A nanobody against homeodomain-only protein

The target was homeodomain-only protein.

Target sequence: MSTEKAVSPTEEQVEILEYNFNKVNKHPDPATLCLIAAEAGLTEEETLRWFKKRLAEWRKSEGLPSESGSVRD

Starting nanobody, numbered sequentially along the chain: QVQLVESGGGLVQAGGSLRLSCAASGFTSDILVEGWYRQAPGKQRELVAAISSGGSTRYADFVKGRFTISRGNAKNTVYLQMNSLSVEDTAVYYCATLGTDSSTGEKGLYWGQGTQVTVSS

Co-folded model of the target and the binder:
Amino acid sequence: MSTEKAVSPTEEQVEILEYNFNKVNKHPDPATLCLIAAEAGLTEEETLRWFKKRLAEWRKSEGLPSESGSVRD
Amino acid sequence: QVQLVESGGGLVQAGGSLRLSCAASGFTSDILVEGWYRQAPGKQRELVAAISSGGSTRYADFVKGRFTISRGNAKNTVYLQMNSLSVEDTAVYYCATLGTDSSTGEKGLYWGQGTQVTVSS
């Protein structure tokens, strides 16, 4: 399987990120993001990238279309 | 009732050392992420050092090995040992904890009141 990323967060790192996403802040400010990254053992860039992706997916699950995805004709 | 109380700031000559302490109370017993931030006049608050729940440490590039963050055993206390201080280190230093309020269950970023560090040339 090919992916665009050479490395993805491990399952353990994702658990830390998911906990913080669900229980702390879905859109953490820079200070909070730094501490989440330190706990997960990721760079700030990797952590921010994960949160942006996860927030987009959460918005989609809440009914915010990422496109006009239903055929409204 | 979460509290973070910083101490150890003050006036010091360039090249000198200070040890900052942060006493935390009101958090759950879970090990949480703690860090030191600083804010100089006219600048944004910036990370100085962080220590993970597992004890791993991270430092801002400007630290360059001069500072050490550590956590007290059995205590809700975090330290920042600052050596080889320069005038550029002058700032208010804040303790921050990403943790859970034991009375409400709310996890969030909590801040202390700040302690002034002034380095004279």

All structures and outcomes described here were predicted by computation, and none was checked by experiment.

The first mutant carried V33→I in the binder's CDR1, where valine lay against L35 and E39 of the target. Once this edit was introduced, the nanobody became a weaker binder in the prediction, and the starting design remained the parent. The mutant could not be placed reliably on the target. Isoleucine is only one carbon larger than valine, which suggested that there was little room to spare.

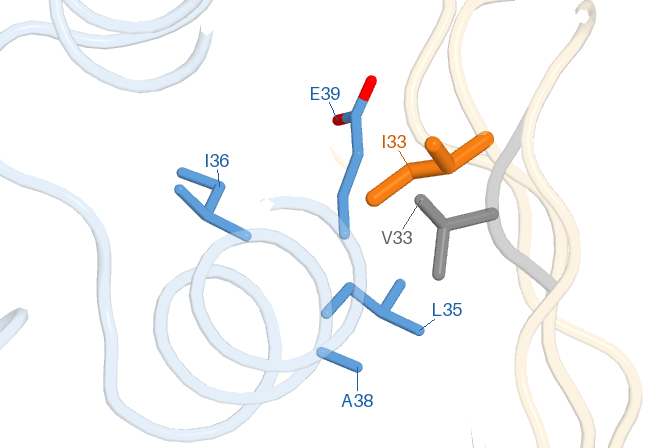
The binder edit V33→I, with the old side chain in gray, the new one in orange, and target residues L35, I36, A38 and E39 in blue. Each close-up shows one of several predicted models, with close polar atoms joined by dashes; the description keeps to bonds found in a majority of the models.

In CDR2, R58→Y replaced an arginine that hydrogen-bonded to the target backbone at A37 and L42 and rested on the target's A37 and A38. Against the target, this edit made for a worse predicted binder, with no dependable binding geometry. Arginine can offer several hydrogen bond donors to the carbonyl oxygens exposed at the end of a helix. A rigid ring with a single hydroxyl probably could not do the same job.

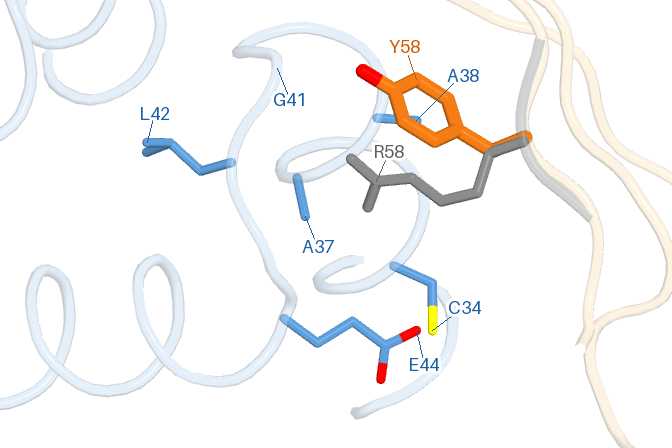
R58→Y superimposed on the parent's pose, with target residues A37, A38, G41 and L42.

The edit T57→P changed the adjacent CDR2 residue, a threonine that had no persistent contact with the target. With this edit, predicted binding improved, and the mutant became the parent. Proline made no lasting contact either, so the contacts did not explain the gain. Its ring restricts the backbone and may have steadied the segment that presents the binder's R58.

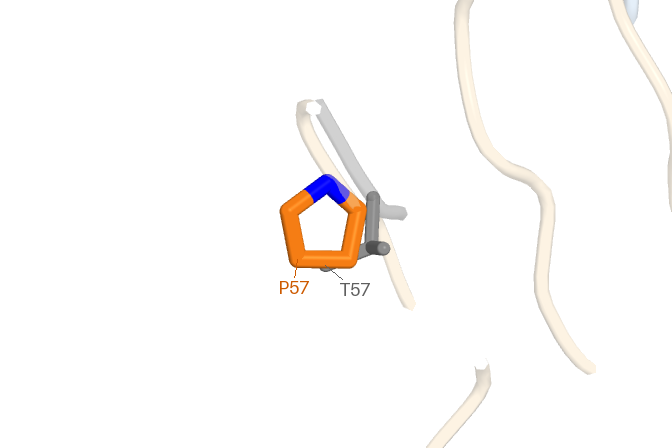
T57→P in the binder, with no target residue near enough to be drawn.

Also in CDR2, S52→M replaced a serine that only grazed the target's A38. Computed binding dropped sharply, and the position of the nanobody became uncertain. A long, nonpolar methionine may have been hard to accommodate where a small polar residue had sat at the edge of the interface.

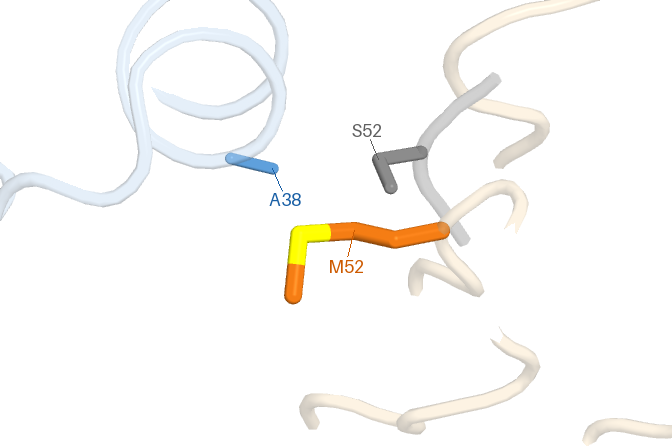
S52→M beside target residue A38.

In CDR3, L109→F altered a leucine that packed against A31, T32 and L35 on a target helix. The edit likely made the nanobody a far looser binder than the parent, according to the prediction, and no well-defined complex emerged. Both side chains are hydrophobic, so the difficulty was probably one of shape, with a broad, flat ring fitting poorly where the forked tip of leucine had rested.

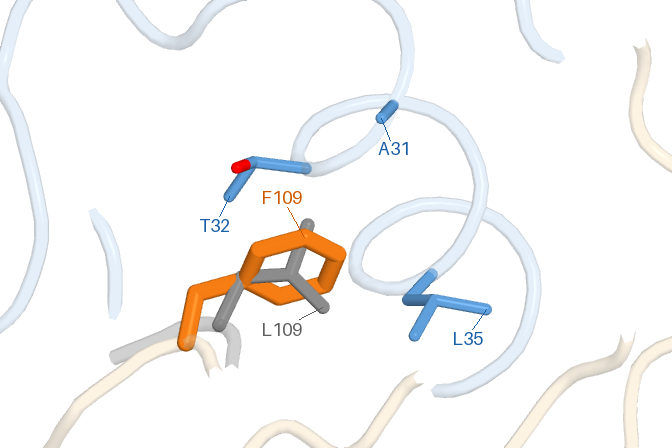
L109→F overlaid on the parent's pose, with target residues A31, T32 and L35.

Another CDR3 leucine, which touched the target's L35 and I36, was changed by L98→Y. Once tyrosine was introduced, the nanobody was predicted to be a much weaker binder. Its new contacts could not be assigned with confidence. Tyrosine brought both extra bulk and a polar hydroxyl to an aliphatic patch, and either could have disturbed the packing.

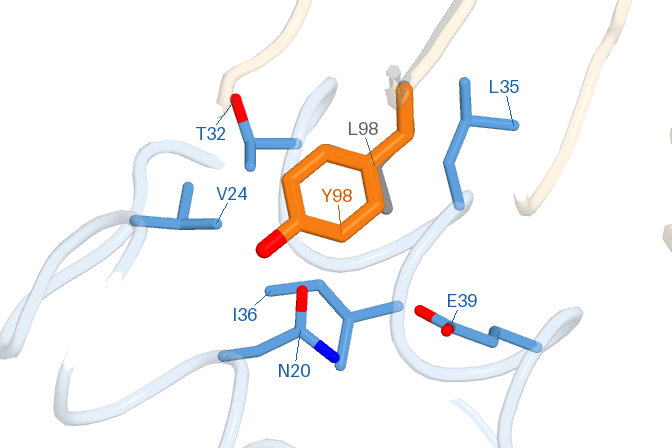
L98→Y laid over the parent's pose, with target residues including T32, L35, I36 and E39.

The edit L98→S put a small polar residue in place of the same leucine, opposite the target's L35 and I36. It made for a far worse binder in the model, again without a settled placement. Crowding was an unlikely cause here. Serine probably left the hydrophobic patch uncovered, giving up the benefit of burying it away from water.

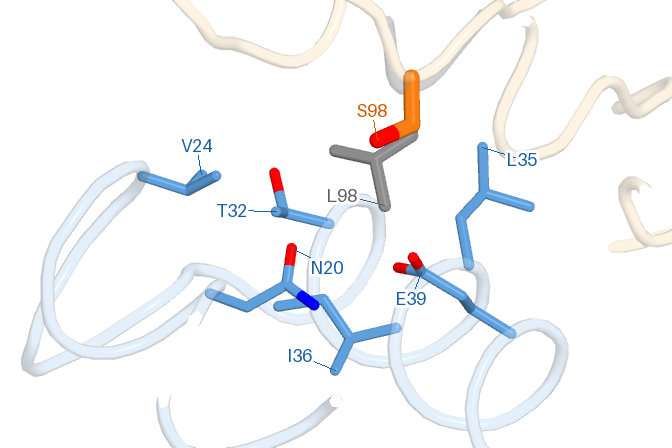
L98→S superimposed on the parent's pose, with target L35, I36 and surrounding residues.

With L98→W, the leucine that met the target's L35 and I36 gave way to a large, mostly nonpolar ring system. Predicted binding suffered severely, and no trustworthy arrangement of the two proteins was found. Taken together, the tyrosine, serine and tryptophan mutants implied that this site called for an aliphatic side chain of about leucine's size. The parent kept L98.

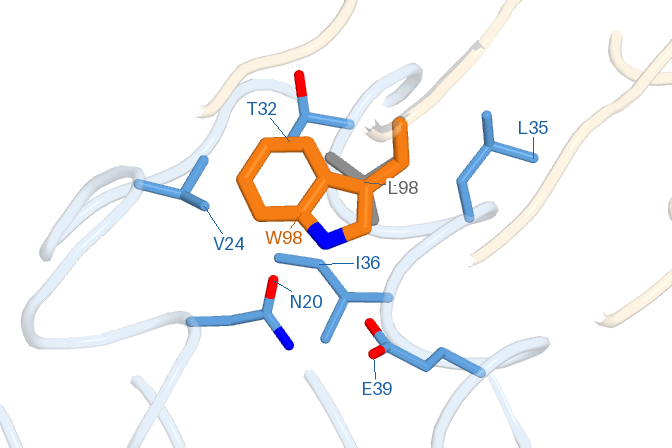
L98→W overlaid on the parent's pose, with target residues including N20, V24, L35 and I36.

The edit G35→N added a side chain to a CDR1 glycine that had only brushed the target's L35. Given this edit, modelled binding dropped. The asparagine did pack against target L35, and binder V33 gained a contact with target A38. However, the binder's Y37, R58 and L109 lost their packing against the target's L35, A38 and A31, respectively. The added side chain seemed to have shifted the fit along the helix, gaining local contact at the expense of established ones.

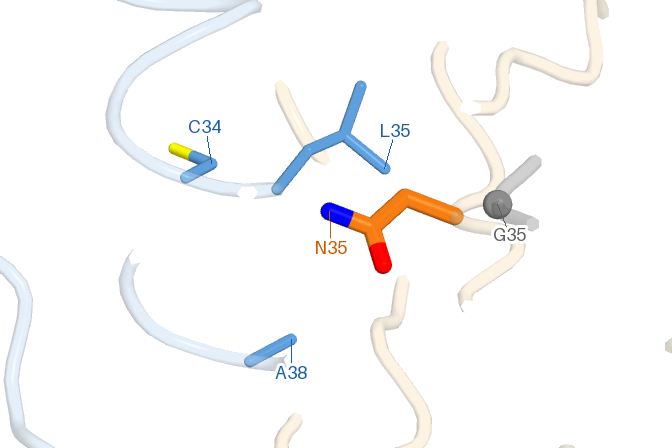
G35→N with target residues C34, L35 and A38.

In the mutant V33→L, leucine replaced the valine that lay on the target's L35 and E39. Relative to the parent, it was expected to be a much looser binder, and its orientation on the target was unresolved. Leucine and isoleucine branch differently but are the same size, which pointed to added volume as their shared problem.

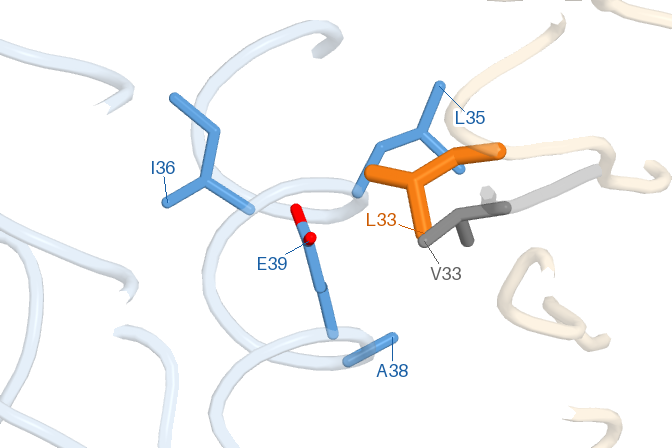
V33→L with target residues L35, I36, A38 and E39.

The edit L32→A shortened the neighboring CDR1 residue, a leucine in contact with the target's E39. Once it was introduced, the nanobody became a tighter predicted binder, and this mutant, which also carried P57, became the parent. Alanine kept the contact with E39, while binder V33 now reached target A38 as well. Removing nonpolar bulk from beside a charged glutamate may have let the loop settle closer to the helix.

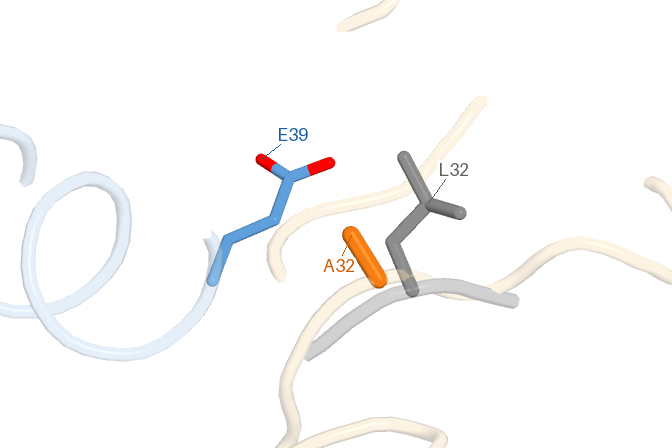
L32→A beside target residue E39.

In the new parent, V33 touched the target's L35, A38 and E39, and V33→F exchanged it for an aromatic residue. Against the target, the edit made for a far worse computed binder, for which no credible docking was obtained. This agreed with the isoleucine and leucine mutants, as the binder apparently passed too close to the helix here to admit a side chain larger than valine.

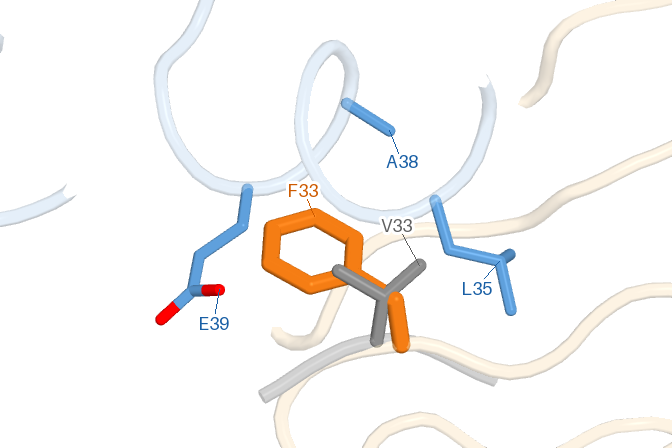
V33→F with target residues L35, A38 and E39.

The next mutant combined V33→A with G55→D. The valine had packed against the target's L35, A38 and E39, whereas the CDR2 glycine had no regular partner on the target. With the pair, predicted binding improved, and both edits passed into the parent. A33 touched only target L35, D55 made no steady contact, and the binder's framework residue L47 regained a contact with target C34 that had been present in the starting design. A smaller residue at 33 may have eased the approach to the helix, but neither edit was tried alone, so the gain could not be assigned to either.

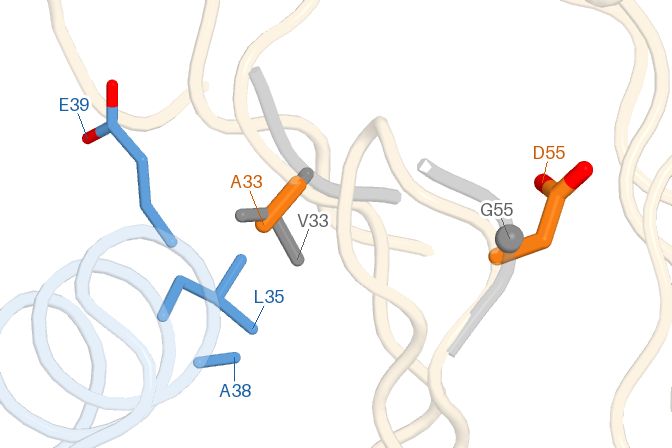
V33→A and G55→D, with target residues L35, A38 and E39.

In CDR3, G108→I replaced a glycine in marginal contact with the target's V24. Binding fell steeply in the prediction, leaving no reliable picture of the complex. Glycine permits backbone conformations that a β-branched residue resists, so isoleucine may have distorted the loop between the binder's K107 and L109, or it may simply have lacked space.

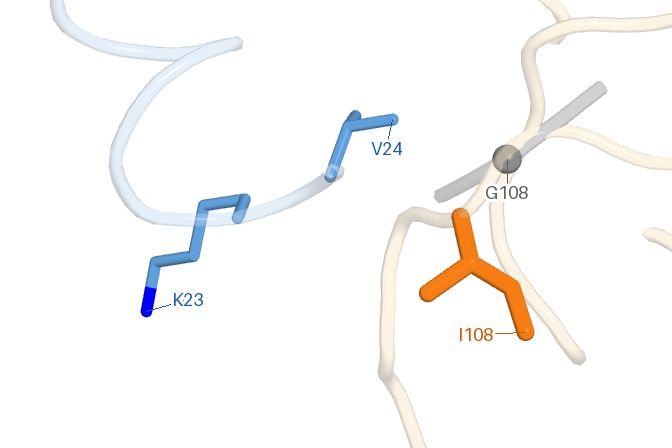
G108→I with target residues K23 and V24.

The edits A32→L and L109→I were made together. Binder A32 had touched the target's E39, and L109 its A31, T32 and L35. The pair likely made the nanobody a far looser binder than the parent, as modelled, and the binding mode was left in doubt. One edit undid a favorable change, while the other moved a side-chain branch closer to the backbone at a packing site. Both could have contributed.

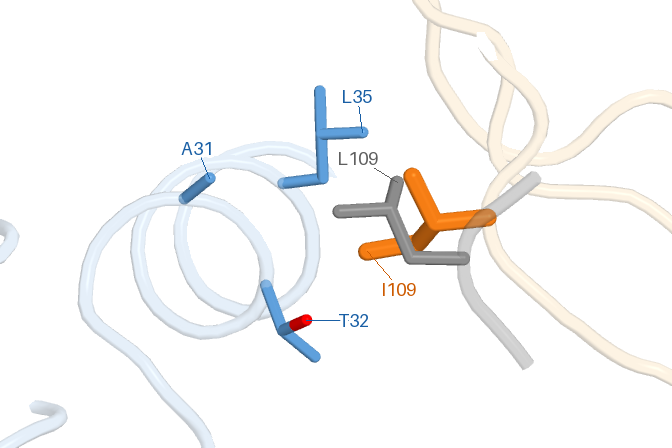
L109→I with target residues A31, T32 and L35.

Another double mutant joined S52→M, at the serine that skimmed target A38, with L109→V, at the leucine that covered target A31, T32 and L35. Once both were introduced, the nanobody became a much weaker predicted binder. M52 packed against target A38 and binder L98 gained a contact with target E39, but V109 reached only T32 and L35. The shorter valine's loss of A31 may have mattered, although S52→M had already been very unfavorable alone in an earlier parent.

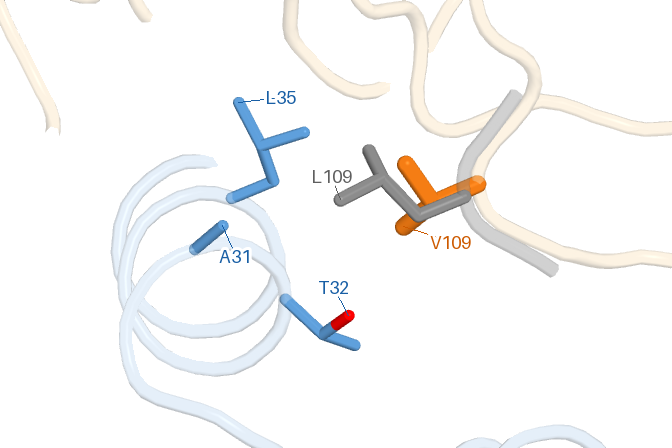
L109→V with target residues A31, T32 and L35.

The single edit S52→Y placed an aromatic ring at the serine that lightly touched target A38. It made for a far worse binder in the prediction, even though tyrosine packed against both A38 and E39 of the target. These contacts did not account for the loss. As with methionine, fitting a large side chain here may have cost more than the added packing returned.

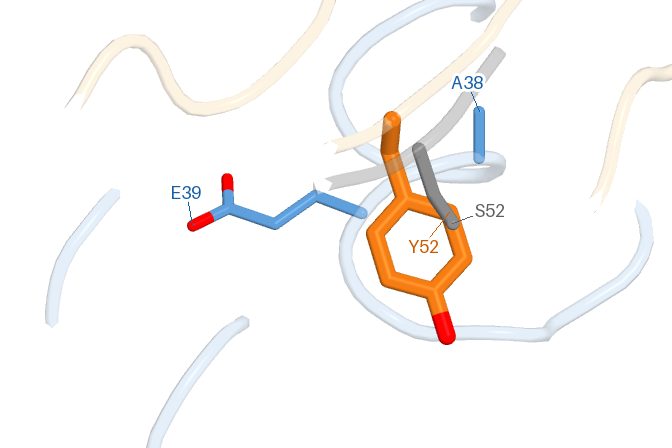
S52→Y with target residues A38 and E39.

The best design overall carried L32→A, V33→A, G55→D and T57→P. It was predicted to bind far better than the starting nanobody, and its interface was modelled with confidence.

Final sequence: QVQLVESGGGLVQAGGSLRLSCAASGFTSDIAAEGWYRQAPGKQRELVAAISSGDSPRYADFVKGRFTISRGNAKNTVYLQMNSLSVEDTAVYYCATLGTDSSTGEKGLYWGQGTQVTVSS

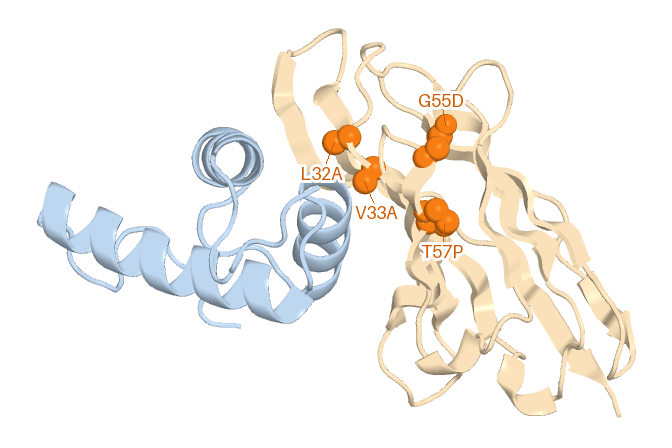
The whole final complex, with the target in pale blue, the binder in pale orange, and the side chains that differ from the start as orange spheres.

The predictions favored a binder that fitted closely along the target helix from A31 to E39, with target L35 at the center. Leucine was preferred at binder positions 98 and 109, the first covering the target's L35 and I36 and the second its A31, T32 and L35. Arginine was preferred to tyrosine at 58, where it hydrogen-bonded to the target backbone at A37 and L42. Several binder residues that were never varied completed the final interface. Y37 hydrogen-bonded to the backbone of target A31, W111 packed on that same alanine, and L47 met target C34. K107 lay against the target's Y19 and V24, with a hydrogen bond to its N20 and a salt bridge to its E39.

Around these anchors, the predictions favored small binder residues: alanine at 32, alanine or at most valine at 33, serine at 52, and glycine at 35 and 108. Away from the contact surface they favored proline at 57, while aspartate at 55 was supported only in combination with A33. They disfavored aromatic replacements for either CDR3 leucine, a small polar residue at 98, and added bulk at the small positions facing the target, even where that bulk made new contacts.